The target, a mannose-6-phosphate isomerase type II C-terminal domain-containing protein from the DPANN group: MKIVNRPWGHFNQFVKNKKCTVKILEIKPKQELSLQYHRKRKEIWYFLTDGYVQIGLEKKKVKKGELIVIKKRVAHRVFSKDKKVVWLEISVGKFRERDEVRIEDKYGRAR

The starting design, an 89-residue minibinder: GEKEILRDLDKEFKKLKEQFAEKGKAHVEATVGGLPLELEMERRGKIAYQLLKVGELKPIRIKFPVEEVRDFVEAMKYFALALIKVILQ

Co-folded model of the target and the binder:
């Protein structure tokens, strides 16, 4: 297990290989991850707390225990309001060159 | 530790894959890391349905195209590892 720190919080990475990654991510209150999509990967999110998501243009609240499947090329992000958000993320698919495309980044990384 | 848990998960997920390949339907129950583990997988046409239950957590149910079974089973194995470690931490 590897811990990776970011301005919004951190994640624990359990596996990263050519076919999948598995992480537990935690974001601090009042944070937003980059709005992004993947060209060749699908993601599955399983929430360990309540939280908030944006899928495409739609923002919605999600509950602890909720599972969300994110298809290839669908814009997505997780964000928090008054409480931290913790979820498990599985990413499945082929890695070829840079797969991730950041659309919006509160922390100045979308260029 | 983590290596032992992963070995036990490898064994149980192998059973899942073998039953699914043979019958299009699988059910595995075990204890891993001291926690109950329940796995199911069933083929319905071109779609596979998979269930993962670890300990007292809400069961995880996903579906995917049958041609992606190897990738999703591998991913769910590591998903189970992550959940077990969170519960035991």
């Amino acid at each position: 297990m590897k811990i990776v720190n970011r301005p919004w919080g951190h994640f624990n990475q359990f596996v990263k290989n050519k076919k999948c990654t598995v992480k537990i991510l935690e974001i601090k209150p009042k944070q937003e991850l980059s709005l992004q999509y993947h060209r060749k990967r699908k993601e599955i999110w399983y929430f360990l707390t309540d939280g908030y998501v944006q899928i495409g243009l739609e923002k919605k609240k999600v509950k602890k225990g909720e599972l969300i499947v994110i298809k290839k090329r669908v814009a997505h992000r997780v964000f928090s309001k008054d409480k931290k958000v913790v979820w498990l993320e599985i990413s499945v698919g082929k890695f070829r060159e840079r797969d991730e495309v950041r659309i919006e980044d509160k922390y100045g990384r979308a260029r | 530790g983590e290596k032992e848990i992963l070995r036990d998960l490898d064994k149980e997920f192998k059973k899942l894959k073998e039953q699914f390949a043979e019958k299009g339907k699988a059910h595995v129950e075990a204890t891993v890391g001291g926690l109950p583990l329940e796995l199911e997988m069933e083929r319905r046409g071109k779609i596979a349905y998979q269930l993962l239950k670890v300990g007292e957590l809400k069961p995880i149910r996903i579906k995917f195209p049958v041609e992606e079974v190897r990738d999703f089973v591998e991913a769910m194995k590591y998903f189970a590892l992550a959940l077990i470690k969170v519960i035991l931490q």

The site is a largely hydrophobic face of the target's strands, including Phe14, Ile24, Ile44, Tyr46, Leu88 and Ile90, along with polar Asn17, Lys19 and Lys42. The binder covers it with helix 2, strand 4 and nearby loops. All structures and binding outcomes here are computed, and none comes from an experiment. Each design is made from and compared with the parent, the best design so far.

## Lys85Thr

What does Lys85Thr do in the binder's helix 2?

Predicted binding is essentially unchanged. Lysine lies against target Phe14, which threonine hardly reaches. Binder Val86 and Ile87 gain hydrophobic contacts, which may compensate.

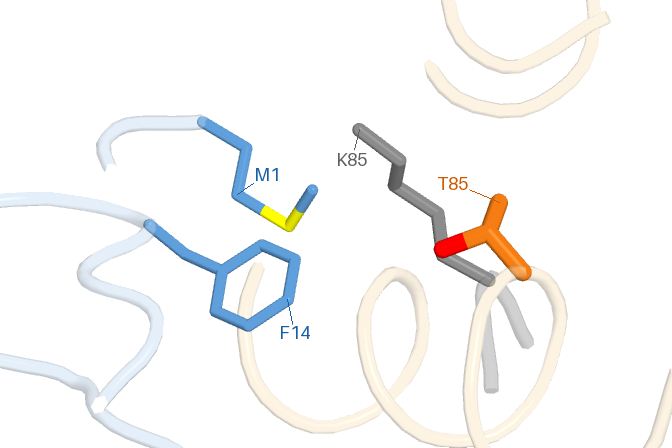
Lys85Thr beside target Met1 and Phe14, with the old side chain gray, the new one orange and target residues blue. The close-ups each come from a single predicted structure, whose polar contacts are dashed; the description keeps to bonds found in a majority of the models.

## Glu68Arg

What follows from Glu68Arg, a charge reversal in a binder loop?

It reduces predicted binding. Glutamate forms a salt bridge with target Lys42, whereas arginine cannot be placed reliably. Repulsion between the positive charges is a plausible cause.

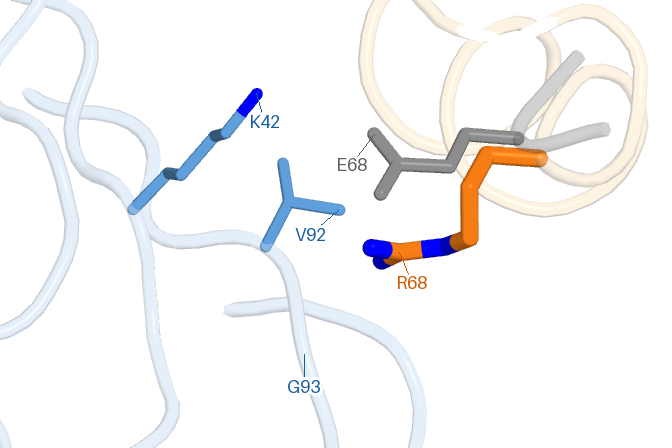
Glu68Arg with target Lys42, Val92 and Gly93.

## Glu2Trp and Glu68Tyr

How does the binder fare with Glu2Trp in helix 1 plus Glu68Tyr?

Predicted binding is reduced. Glu2 only grazes target Met1, and neither new ring has a well-defined position. Losing the salt bridge to target Lys42 may matter, but either substitution could be responsible.

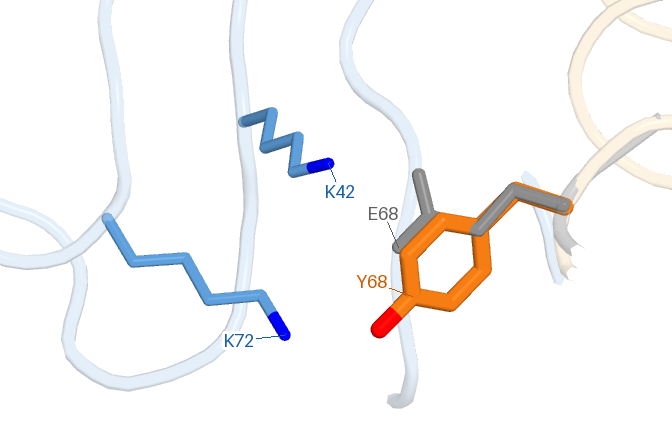
Glu68Tyr laid onto the parent's pose, with target Lys42 and Lys72.

## Phe72Asp

What happens when Phe72Asp puts an acid in helix 2?

Predicted binding stays about level. Packing against target Ile44 gives way to a salt bridge with target Lys42. That pairing may offset both the missing ring and other losses, including binder Lys58's backbone hydrogen bond to target Tyr46.

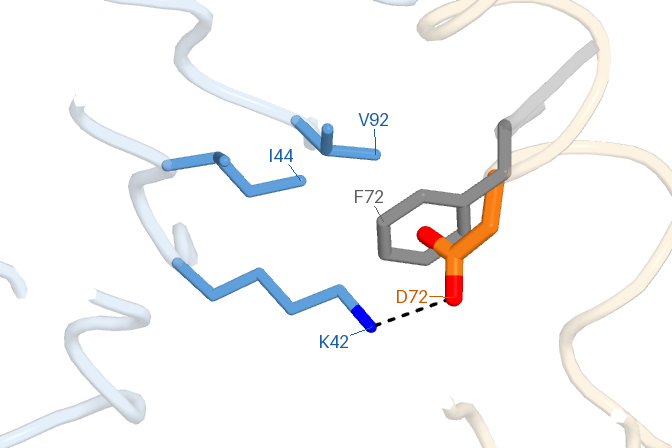
Phe72Asp with target Lys42, Ile44 and Val92.

## Glu74Leu and Leu83Phe

What do Glu74Leu and Leu83Phe do together in helix 2?

They leave predicted binding much the same. Glu74 only brushes target Cys20, while leucine rests on target Lys19. Phe83 keeps the contact with target Leu88 and adds Tyr46. Neighboring contacts also shift, with no clear net benefit.

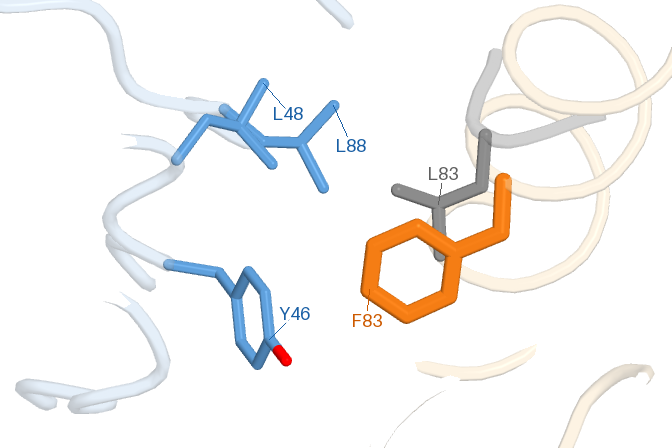
Leu83Phe with target Tyr46, Leu48 and Leu88.

## Ala75Leu

How does the interface respond to Ala75Leu in helix 2?

Predicted binding is reduced. Alanine sits against target Cys20, and leucine's placement is uncertain. The space probably suits a methyl group better than a branched chain.

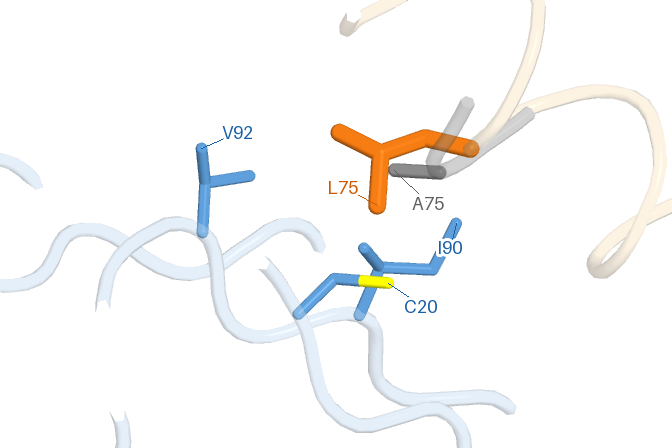
Ala75Leu with target Cys20, Ile90 and Val92.

## Val86Tyr

What comes of Val86Tyr, late in the binder's helix 2?

Predicted binding is greatly improved, and this design becomes the parent. Valine touches target Ile24; tyrosine also reaches the target's Leu48 and Val86. The longer ring appears to cover hydrophobic surface that valine leaves open, outweighing a lost contact between binder Phe79 and target Tyr46.

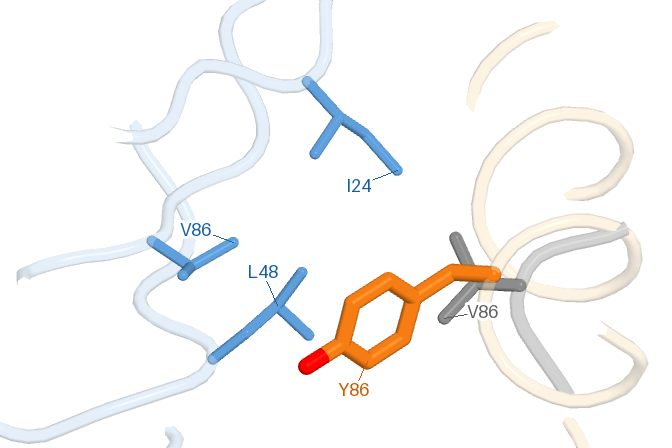
Binder Val86Tyr with target Ile24, Leu48 and Val86.

## Phe79Arg

What is the effect of Phe79Arg in helix 2?

It sharply reduces predicted binding. Phenylalanine lies on target Leu88 and Ile90, while arginine has no dependable modelled position. Burying a charge among these nonpolar side chains is probably costly.

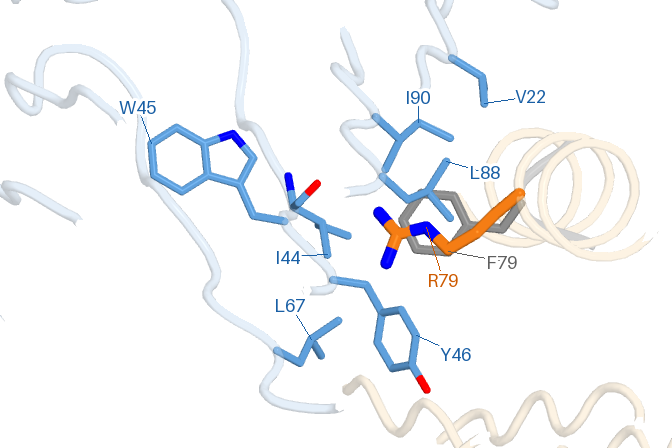
Phe79Arg laid onto the parent's pose, with target residues including Tyr46, Leu88 and Ile90.

## Glu2Met and Lys58Phe

How do Glu2Met and the loop substitution Lys58Phe fare together?

The pair reduces predicted binding. Methionine meets target Phe14, where glutamate only skims target Met1. Phe58 retains lysine's backbone hydrogen bond to target Tyr46 and its contact with target Gly65. These contacts do not explain the decline.

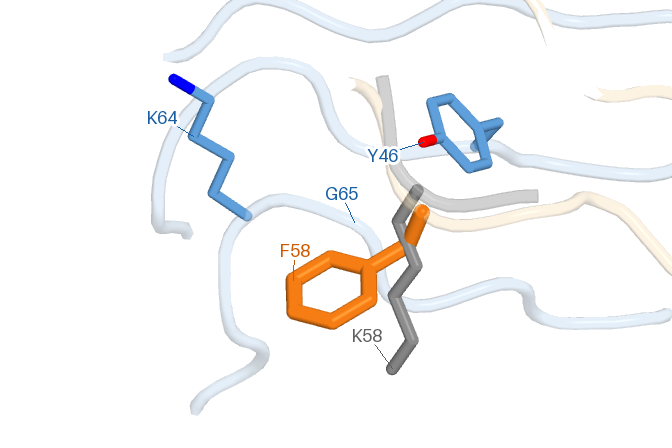
Lys58Phe with target Tyr46, Lys64 and Gly65.

## Leu57Trp and Tyr78Met

What about Leu57Trp in a loop, combined with Tyr78Met in helix 2?

Predicted binding is effectively unchanged. Tryptophan settles against target Tyr46, Leu48 and Lys64, a patch leucine scarcely reaches. Position 78 keeps target Val15 but trades Val22 for Phe14. The substitutions could each be neutral, or could cancel.

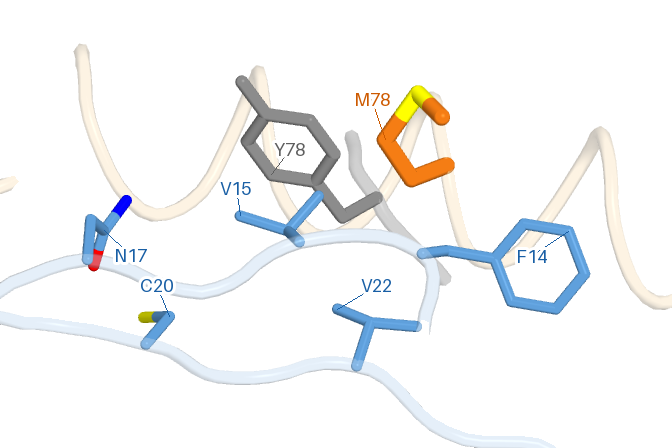
Tyr78Met with target Phe14, Val15, Asn17, Cys20 and Val22.

## Leu57Phe

What does Leu57Phe do on its own?

Again, predicted binding holds steady. Phenylalanine turns leucine's glancing contact into packing on target Tyr46, Leu48 and Lys64, as tryptophan does. With both rings, binder Ala75 loses target Ile90 and binder Leu83 loses target Tyr46, so packing may simply be redistributed.

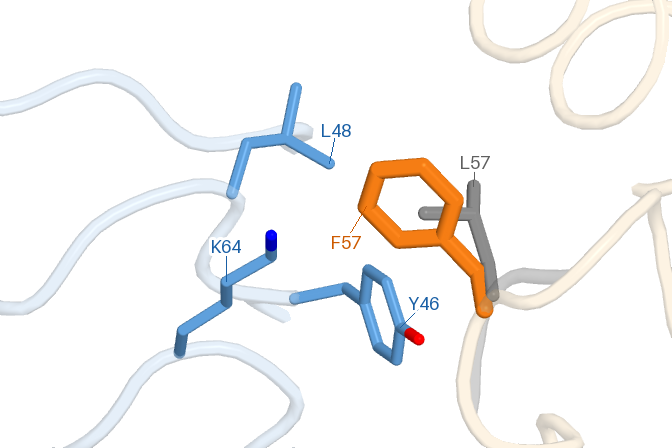
Leu57Phe with target Tyr46, Leu48 and Lys64.

## Ala82Phe

How does Ala82Phe in helix 2 compare with the parent?

Predicted binding is greatly reduced. The ring keeps alanine's contacts with target Phe14 and Ile24 and adds Leu88, while binder Lys85 loses target Phe14. The contacts alone hardly explain so large a drop, but the bulk may keep the helix from seating closely.

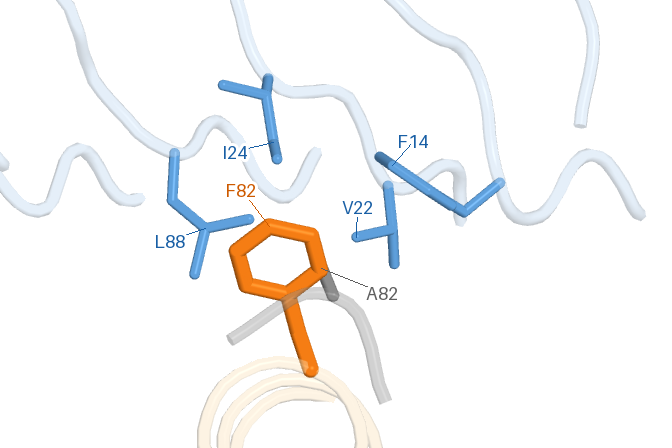
Ala82Phe with target Phe14, Val22, Ile24 and Leu88.

## Ile62Asn

What happens with Ile62Asn in strand 4?

This substitution reduces predicted binding. Isoleucine presses on target Ile44, whereas asparagine makes only slight contact with it and target Leu67. Binder Ala75 also loses target Ile90. A polar amide is probably a poor partner for this hydrophobic patch.

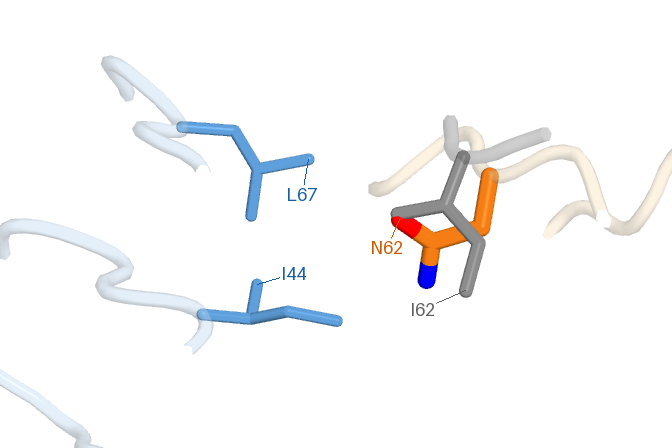
Ile62Asn with target Ile44 and Leu67.

## Glu74Tyr

What does Glu74Tyr do in helix 2?

It improves predicted binding and joins Val86Tyr in the parent. Glutamate has no consistent target contact here, while tyrosine hydrogen-bonds to target Asn17 and lies against target Lys19 and Cys20. A side chain offering both packing and a polar tip seems to suit this patch.

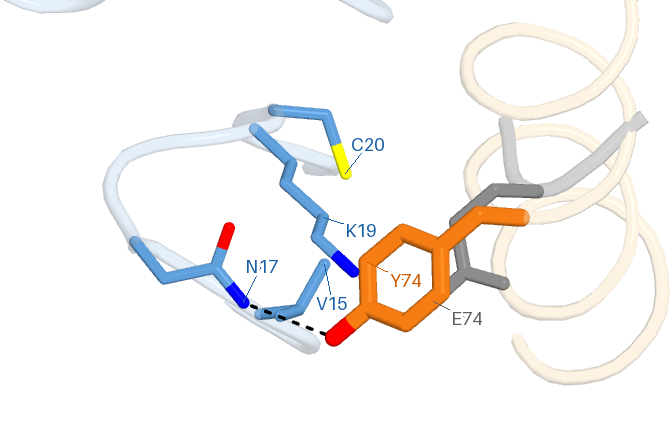
Glu74Tyr with target Val15, Asn17, Lys19 and Cys20.

## Lys85Glu

Does the charge reversal Lys85Glu make a difference?

Predicted binding is about the same. Both side chains rest on target Phe14, probably through their methylene groups, so charge seems to matter little here.

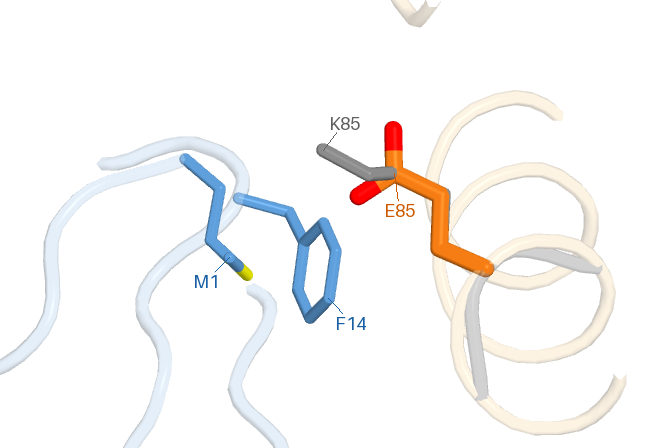
Lys85Glu with target Met1 and Phe14.

## Phe72Tyr and Phe79Ala

What results from pairing Phe72Tyr with Phe79Ala in helix 2?

Predicted binding is improved, and both substitutions pass into the parent. Tyr72 keeps the ring's contacts with target Lys42 and Val92 and adds a hydrogen bond to that lysine, which loses its salt bridge to binder Glu68. Ala79 keeps target Ile90 but gives up Tyr46 and Leu88, while binder Leu83 gains target Leu48. The hydrogen bond or an easier fit could help, but neither substitution is tested alone.

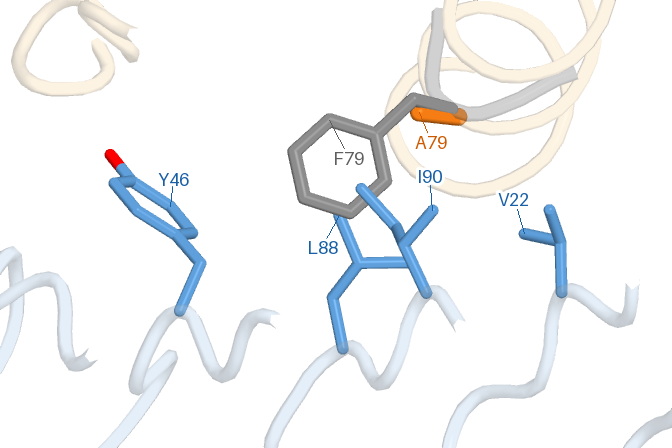
Phe79Ala with target Val22, Tyr46, Leu88 and Ile90.

## Asp8Glu and Tyr74Glu

What if Asp8Glu in helix 1 accompanies Tyr74Glu, which restores the starting residue?

Predicted binding is practically unchanged. Neither residue at position 8 makes lasting contact with the target. Glu74 now matches tyrosine's hydrogen bond to target Asn17 and packing on target Lys19 and Cys20, and binder Asp71 also meets that lysine. Tyrosine's earlier advantage may therefore depend on the surrounding interface.

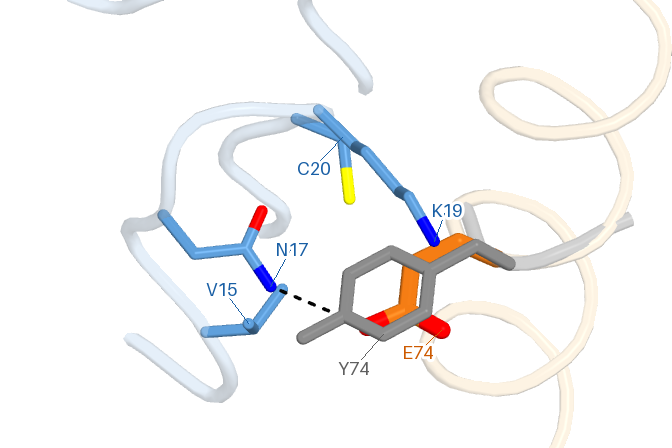
Tyr74Glu with target Val15, Asn17, Lys19 and Cys20.

## What the target wants

The best design carries Phe72Tyr, Glu74Tyr, Phe79Ala and Val86Tyr. Its interface is confidently modelled, and its predicted binding is greatly improved over the start.

Its sequence: GEKEILRDLDKEFKKLKEQFAEKGKAHVEATVGGLPLELEMERRGKIAYQLLKVGELKPIRIKFPVEEVRDYVYAMKYAALALIKYILQ

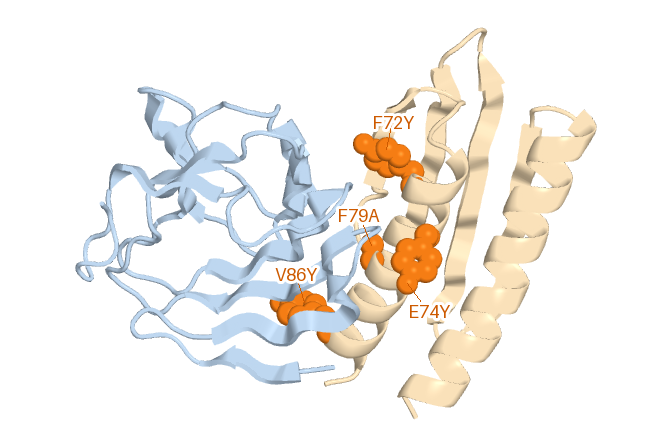
The final complex, with the target pale blue, the binder pale orange and side chains that differ from the start as orange spheres.

The predictions favor a binder whose helix 2 lays nonpolar side chains across the target's strands. The clearest gain is tyrosine at binder position 86, spanning target Ile24, Leu48 and Val86. Binder positions 75 and 82 favor alanine over the larger residues tried, and position 62 favors a hydrophobic side chain against target Ile44. Alanine at 79 does well alongside Tyr72, so a ring at 79 is dispensable in that setting.

The polar parts of the site favor matching partners: binder Glu68 and Tyr72 near target Lys42, and a hydrogen bond to target Asn17 from position 74, supplied by tyrosine or, in the final setting, glutamate. Binder positions 57 and 85 tolerate the changes tried. The predictions argue against bulk at 75 or 82, arginine at 68 or 79, and a polar amide at 62.